Shaping an antibody interface against a Chloroflexota growth inhibitor

How can an antibody cover a surface where greasy side chains sit among charged ones and exposed backbone? Burying nonpolar groups is favorable, but polar groups buried with them need partners to replace the water they lose. That is the problem posed by this site of strands and loops on a growth inhibitor from an unclassified Chloroflexota bacterium.

Target sequence: MIGFNRGDVILINFVFSDESGIKLRPAIVVSSDDYHQGRNESVILAVTSRIDRLLIGDHVMADWKEAGLLYPSVATGIIRTINQDMIDRKLGTISSADMRAIDSNLHIMLNLS

Starting antibody Fv: VH: QVQLVQSGAEVKKPGSSVKVSCKASGGSTSIPLASWVRQAPGQGLEWMGWIIPVGGITNYAQKFQGRVIITADESSNTAYMELNSLKSEDTAVYYCAKHMHPDDESDFFDDPSSYLIWGQGTMVTVSS VL: DIVLTQTPLSLPVSLGDQASISCRSSQSLVYYDGETLLHWYLQKPGQSPKLLIYKTSNRASGVPDRFSGSGSGTDFTLKISRVEAEDLGVYFCSQIGEGFETTFGAGTKLELK

Folding the sequences together gives this model.
Amino acid sequence: MIGFNRGDVILINFVFSDESGIKLRPAIVVSSDDYHQGRNESVILAVTSRIDRLLIGDHVMADWKEAGLLYPSVATGIIRTINQDMIDRKLGTISSADMRAIDSNLHIMLNLS
Amino acid sequence: QVQLVQSGAEVKKPGSSVKVSCKASGGSTSIPLASWVRQAPGQGLEWMGWIIPVGGITNYAQKFQGRVIITADESSNTAYMELNSLKSEDTAVYYCAKHMHPDDESDFFDDPSSYLIWGQGTMVTVSS
Amino acid sequence: DIVLTQTPLSLPVSLGDQASISCRSSQSLVYYDGETLLHWYLQKPGQSPKLLIYKTSNRASGVPDRFSGSGSGTDFTLKISRVEAEDLGVYFCSQIGEGFETTFGAGTKLELK
Repeated sequence: MIGFNRGDVILINFVFSDESGIKLRPAIVVSSDDYHQGRNESVILAVTSRIDRLLIGDHVMADWKEAGLLYPSVATGIIRTINQDMIDRKLGTISSADMRAIDSNLHIMLNLS
Repeated sequence: QVQLVQSGAEVKKPGSSVKVSCKASGGSTSIPLASWVRQAPGQGLEWMGWIIPVGGITNYAQKFQGRVIITADESSNTAYMELNSLKSEDTAVYYCAKHMHPDDESDFFDDPSSYLIWGQGTMVTVSS
Repeated sequence: DIVLTQTPLSLPVSLGDQASISCRSSQSLVYYDGETLLHWYLQKPGQSPKLLIYKTSNRASGVPDRFSGSGSGTDFTLKISRVEAEDLGVYFCSQIGEGFETTFGAGTKLELK
């Protein structure tokens, strides 16, 4: 059960079938500790430094530097379930303000009240 | 093809200010991240700062902190750079630049291949 | 602060010569996964800079294959296998670094002998 918590900013490792390289890409864990009980999956939002196509569900992070990111970044509305074995390492933790904005966006994009 | 079109050349006196505009046209007309770079005659390129219009987020090079103001008008797809307290050393071509990515593939995750496309430049001459 | 040091600052050539330009970074220029994010621009007389090579070795669209880029870590090279008149101008190496702060080399002027 020692793993990653909601709000962790992580690097996801994409291993290609030809094994020619490693791609590491940032993401934010949004699944709860309760969700992680009895499974090896986490739900994440993809993070990008591409800000040229902001859509509903995207949040331009105010505290990207404190979260351990290299660039001003967007917490996107792109939700994925990943196996925790894909996580290379933790970069940091998202700020309370940025997490509140992400929570608001999750309610909007999933039509939750 | 996206093009960045800048305002025309200006001649200014020392101590005054200049405001240069930069408008995207052609392909993608948004400017979600705009950088300003200058080049004094016969010299290299000097990054001045950028703006992310969403949220009004700016970052200025330390050399220009306090003298440069970078703004944007999203409704007109126009970025602006204002340089105050002009000196003769500020005589340069001022470029706006848009951050781009080399491929059009939809990618859910970050693409680290960012590079610049440049406007035509605006000559600002500071002389008494 | 990252410093990009180009050598030589002036490179006189004859048409048809091979040319080689060096860019050395004061720090390693890597993304989270070690990808190298160094670019080359060509500025022809009276024009704005244009992208030539991105991410060390990738030619931009429309760039002839006589241009090649290589390097890793802190040492990068741009080569022109056979210089043509249209290749004359100033070459800059560049990085959009941490926080989207951009660094340029001082430039290398490729000029006729």

Residues are numbered sequentially along each chain, not by an antibody convention. All structures here are computed, and every outcome is a prediction from the modelled interface rather than a measurement.

1. Q: What happens when the starting design takes heavy-chain G55A + F108I together with light-chain V30N? A: The combination is predicted to stabilize the complex. In CDR-H2, heavy-chain Gly55 has no steady contact, whereas the methyl of Ala55 meets target Val60, which heavy-chain Val54 gives up. In CDR-H3, Ile108 rests against target Ile78 and Arg80, as the phenylalanine does. Light-chain position 30 only grazes target Leu70 either way, while nearby Tyr32 gains a hydrogen bond from its backbone to target Arg89. No single mutation can be credited, and all three are carried forward as the best design so far.

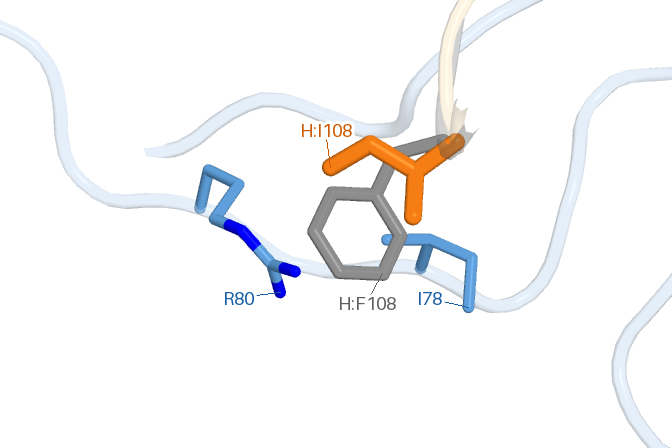
Heavy-chain F108I beside target Ile78 and Arg80, with the old side chain gray, the new one orange and target residues blue. These views use one predicted model apiece and draw its polar contacts as dashes; a bond that most other predictions lack is treated as absent in the text.

2. Q: How does heavy-chain P32L, in CDR-H1, fare? A: It is predicted to be tolerated, with no clear gain, and is not kept. Proline lies against target Ile51 and Asp52, and the longer leucine also reaches Arg53 and Leu54. However, light-chain Tyr32 loses its bond to target Arg89, so the changes may offset each other.

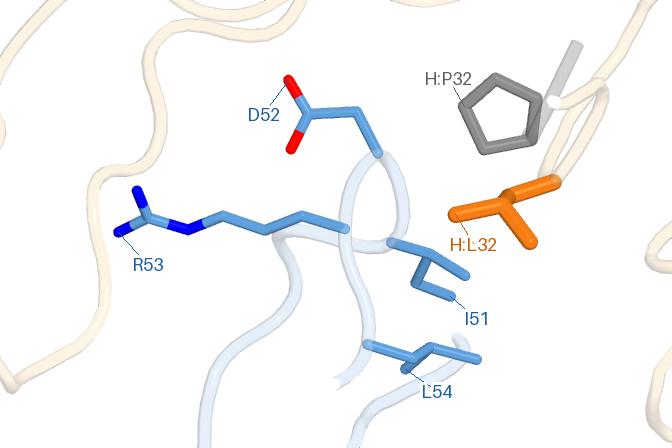
Heavy-chain P32L with target Ile51, Asp52, Arg53 and Leu54.

3. Q: What about heavy-chain A34V, in the same loop? A: This comes out ahead in the prediction and joins the best design so far. Neither alanine nor valine steadily touches the target. Elsewhere, heavy-chain Val54 gains contact with target Ile51 and Arg53, and heavy-chain Asp111 forms a salt bridge with target Arg50, although heavy-chain Pro32 leaves Ile51. The bulkier side chain may act indirectly, by adjusting how the loops sit.

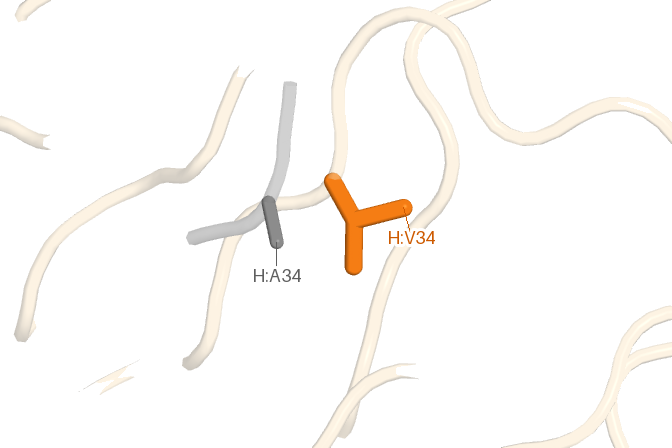
Heavy-chain A34V, with no target residue near enough to draw.

4. Q: What follows from light-chain D33V, in CDR-L1? A: It is predicted to destabilize the complex greatly, and is dropped. Asp33 lies against target Lys23 and Leu24, hydrogen-bonds to the Leu24 backbone and forms a salt bridge with Arg25. Valine only brushes this stretch. Its nonpolar side chain can neither accept a hydrogen bond nor balance a positive charge, which probably explains the loss.

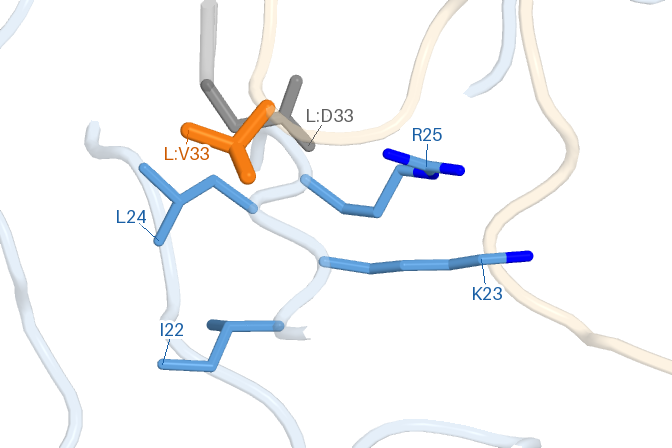
Light-chain D33V with target Ile22, Lys23, Leu24 and Arg25.

5. Q: How does the design respond to heavy-chain W50Y + P112R with light-chain Y31S? A: It falls far behind in the prediction and is set aside. Before the change, heavy-chain Trp50 touches target Pro72, heavy-chain Pro112 touches target Arg25, and light-chain Tyr31 meets target Arg25 and Tyr71. Afterwards the model cannot place the antibody reliably, so the new contacts are unknown. An arginine near Arg25 could be repelled, but that is conjecture, and no one mutation can be blamed.

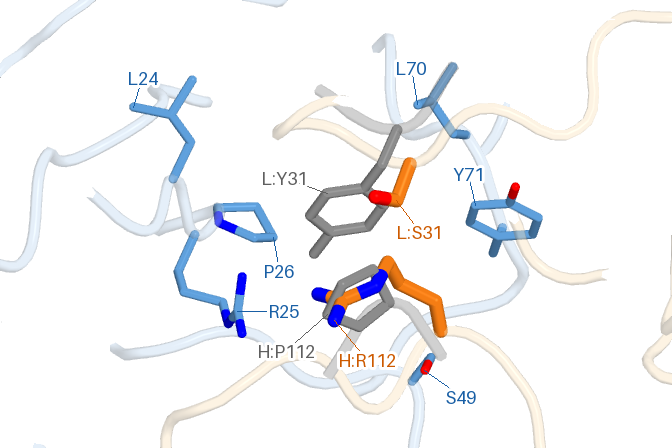
Light-chain Y31S and heavy-chain P112R with target residues including Arg25, Leu70 and Tyr71.

6. Q: What does light-chain D33S do? A: Serine is predicted to be severely damaging and is not kept. It still touches target Leu24, but the backbone hydrogen bond and the salt bridge to Arg25 are gone. Heavy-chain Asp107 picks up a salt bridge to that arginine without rescuing the design. Together with the valine result, this suggests that position 33 needs a well-placed negative charge, beyond mere polarity.

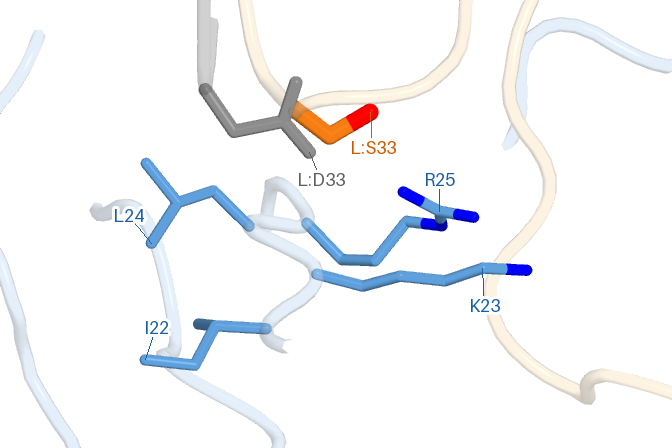
Light-chain D33S with target Ile22, Lys23, Leu24 and Arg25.

7. Q: And light-chain Y31I, also in CDR-L1? A: The prediction puts it far behind the best design so far, which stands. Tyrosine lies against target Arg25 and Tyr71, whereas isoleucine only skims Leu70 and Tyr71. A broad aromatic ring plausibly fits between arginine and tyrosine better than a short, branched side chain.

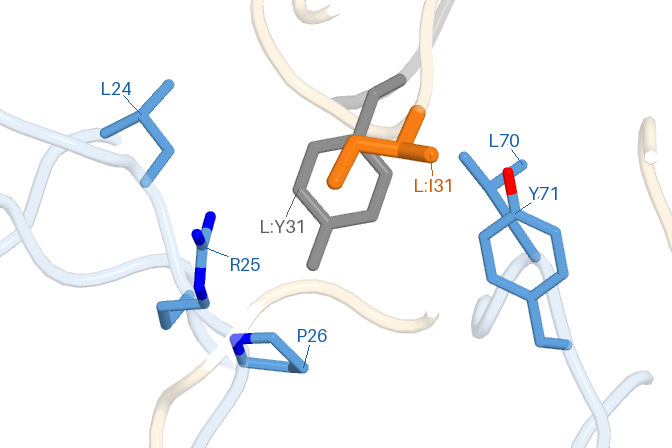
Light-chain Y31I with target residues including Arg25, Leu70 and Tyr71.

8. Q: Where does heavy-chain I108R with light-chain Y32E + D33N land? A: It comes out behind in the prediction and is discarded. The antibody shifts on the target. Heavy-chain Arg108 trades target Ile78 and Arg80 for Thr76, a salt bridge with Asp58 and a bond from its backbone to Thr48. Light-chain Tyr32 nestles among target Leu11, Pro26, Leu69, Leu70 and Leu91 and hydrogen-bonds to the Leu70 backbone, but glutamate only grazes Leu24. Light-chain Asn33 holds no steady contact. A charge seems ill suited to that leucine-rich patch, though the mutations' effects cannot be separated.

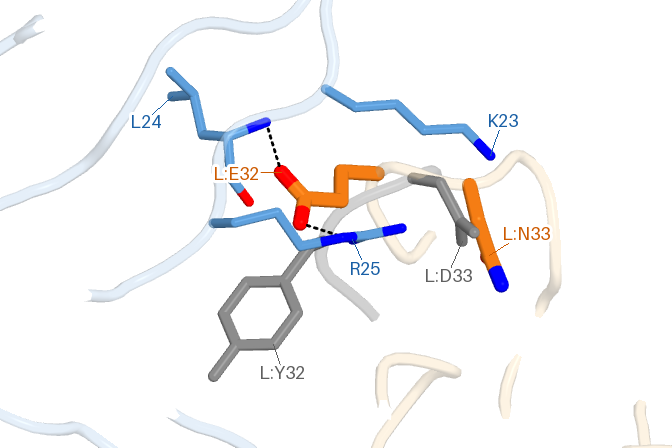
Light-chain Y32E + D33N with target Lys23, Leu24 and Arg25, the old binder overlaid on the new pose.

9. Q: What comes of heavy-chain V54I + D110S with light-chain Y31H? A: The set is predicted to destabilize the complex strongly, so it is not adopted. Heavy-chain Val54 spans target Ile51 through Leu54, while isoleucine keeps only Leu54. Heavy-chain Asp110 hydrogen-bonds to the side chain and backbone of target Ser49 and, through its own backbone, to Arg25 and Val47; serine hardly reaches the target. Light-chain His31 hydrogen-bonds to target Tyr71 but leaves Arg25. Losing the Asp110 network is a plausible cause, though this trial does not isolate it.

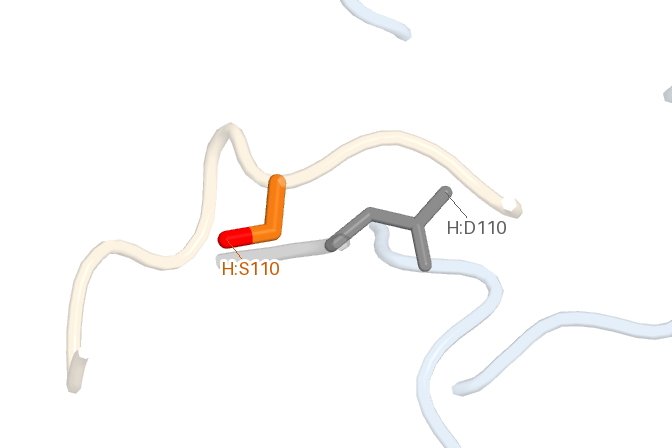
Heavy-chain D110S, with the old binder overlaid on the new pose and no target residue near enough to draw.

10. Q: What is the effect of light-chain G99S, in CDR-L3? A: It is predicted to be highly damaging and is left out. Gly99 makes a backbone-to-backbone hydrogen bond with target Leu70, whereas serine loses it and only brushes Pro72. Heavy-chain Trp50 also comes away from target Pro72. Glycine may permit a close approach or backbone shape that even a small side chain prevents.

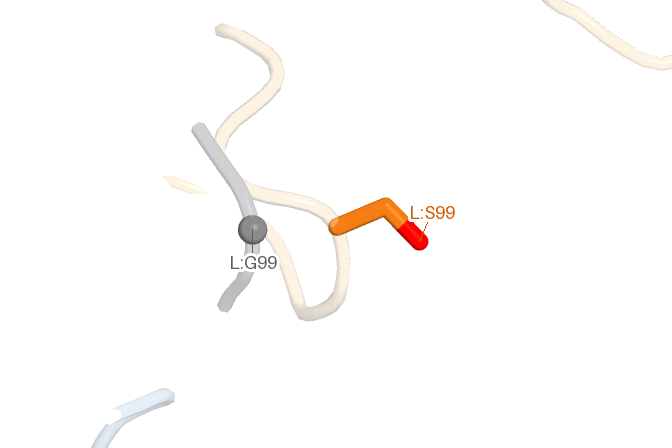
Light-chain G99S, with the old binder overlaid on the new pose and no target residue near enough to draw.

11. Q: How does heavy-chain D110Y, in CDR-H3, compare? A: Tyrosine ends up far behind in the prediction, and aspartate stays. The backbone bond to target Arg25 and the contact with Thr48 survive, but the bonds to Val47 and Ser49 vanish. Neighboring heavy-chain Phe109 also slips off target Ile12 and Ile44. Since serine loses the same Val47 and Ser49 bonds, a compact carboxylate seems to suit this loop better than a hydroxyl, whether on a small or a large side chain.

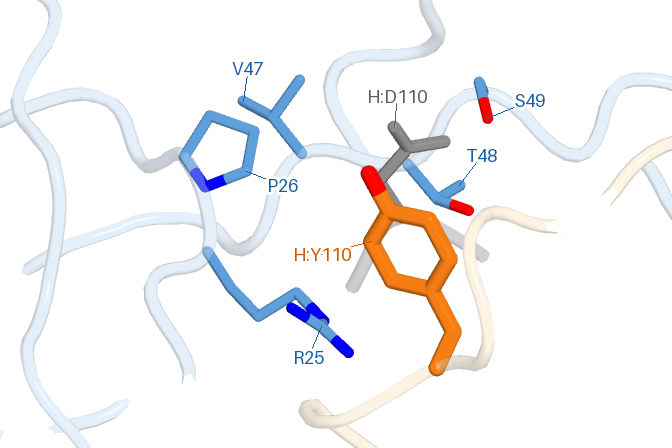
Heavy-chain D110Y with target Arg25, Pro26, Val47, Thr48 and Ser49.

12. Q: What about heavy-chain P102D with light-chain D33S + F100V? A: A large destabilization is predicted, and none is retained. The pose moves, and heavy-chain position 102 goes from grazing target Arg50 to no steady contact. Light-chain Ser33 bonds to the target Leu24 backbone but lacks the Arg25 salt bridge. Light-chain Phe100 covers target Ser49, Tyr71 and Pro72, while valine reaches only Pro72. D33S alone is already very damaging in the prediction, so the other mutations' shares remain unclear.

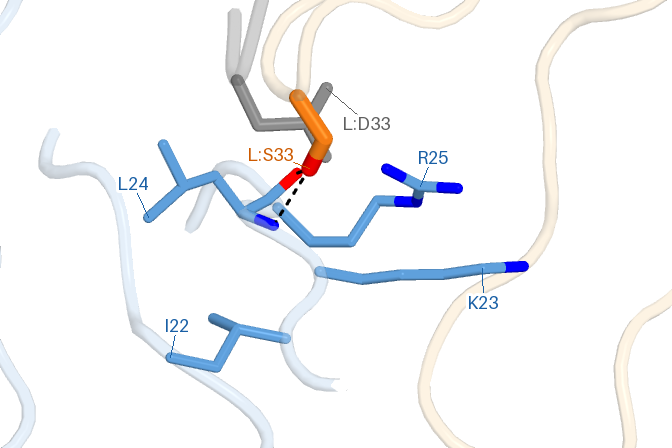
Light-chain D33S with target Ile22, Lys23, Leu24 and Arg25.

13. Q: What happens with heavy-chain F109S, in CDR-H3? A: It is predicted to be damaging, and phenylalanine is retained. The ring sits among target Ile12, Phe14, Ile44, Ala46 and Arg25, whereas serine only just meets Arg25. Heavy-chain Ile108 moves onto target Phe14 and Ala46, perhaps partly filling the vacancy, but leaves Ile78. This largely nonpolar pocket appears to favor hydrophobic bulk.

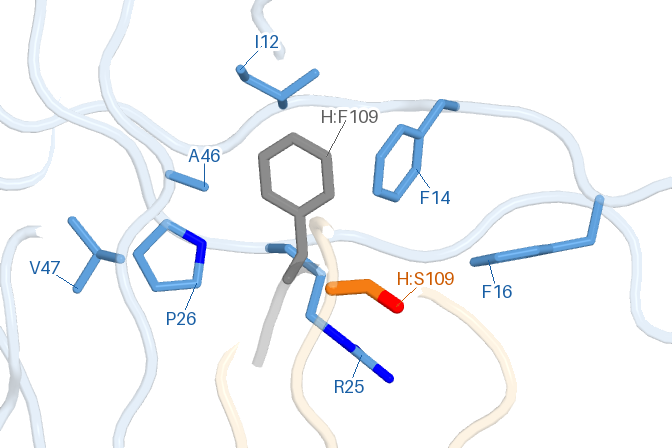
Heavy-chain F109S with target residues including Ile12, Phe14, Arg25 and Ala46.

14. Q: How does light-chain G97R, in CDR-L3, turn out? A: It trails far behind in the prediction and is not carried forward. Glycine only skims target Tyr71, and arginine makes fuller contact with it. Yet heavy-chain Trp50 loses target Pro72, and heavy-chain Val54 loses target Ile51 and Arg53. The long side chain may wedge the partners apart, although the contacts alone do not explain so large a drop.

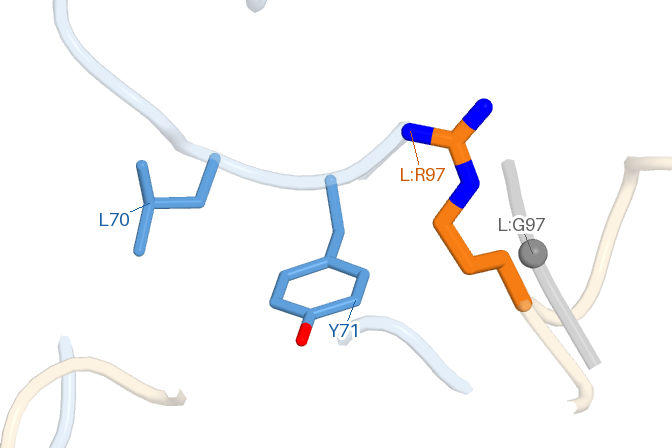
Light-chain G97R with target Leu70 and Tyr71, the old binder overlaid on the new pose.

The best design overall comes from trial 3 and carries heavy-chain A34V + G55A + F108I with light-chain V30N. It comes out far ahead of the start in the prediction, with a confidently modelled interface.

Final design: VH: QVQLVQSGAEVKKPGSSVKVSCKASGGSTSIPLVSWVRQAPGQGLEWMGWIIPVAGITNYAQKFQGRVIITADESSNTAYMELNSLKSEDTAVYYCAKHMHPDDESDIFDDPSSYLIWGQGTMVTVSS VL: DIVLTQTPLSLPVSLGDQASISCRSSQSLNYYDGETLLHWYLQKPGQSPKLLIYKTSNRASGVPDRFSGSGSGTDFTLKISRVEAEDLGVYFCSQIGEGFETTFGAGTKLELK

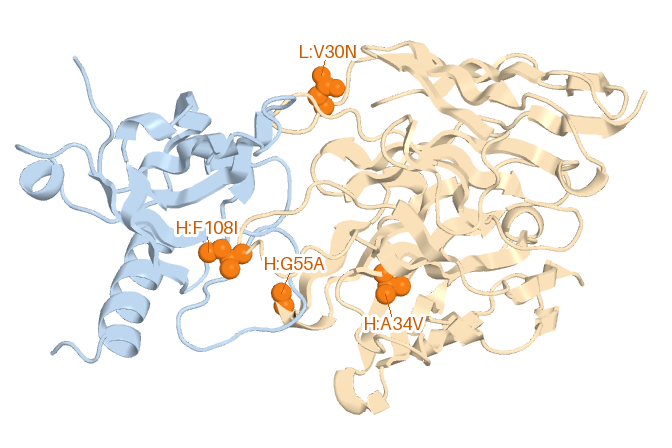
The final complex, with the target pale blue, the binder pale orange and side chains that differ from the start as orange spheres.

What does this target want from a binder? The predictions favor aspartate at light-chain 33, facing target Arg25 and the Leu24 backbone, and at heavy-chain 110, facing target Ser49. They favor aromatic rings at light-chain 31, against target Arg25 and Tyr71, and at heavy-chain 109, in the pocket around target Phe14. Light-chain Tyr32 and Phe100 and heavy-chain Trp50 also carry the modelled interface, though they are changed only in combinations.

The predictions also favor glycine at light-chain 97 and 99, and valine at heavy-chain 34, behind the contact surface. They argue against neutralizing either key aspartate, shrinking those rings or crowding CDR-L3. Extra contact is not enough by itself, especially when existing contacts are lost in exchange.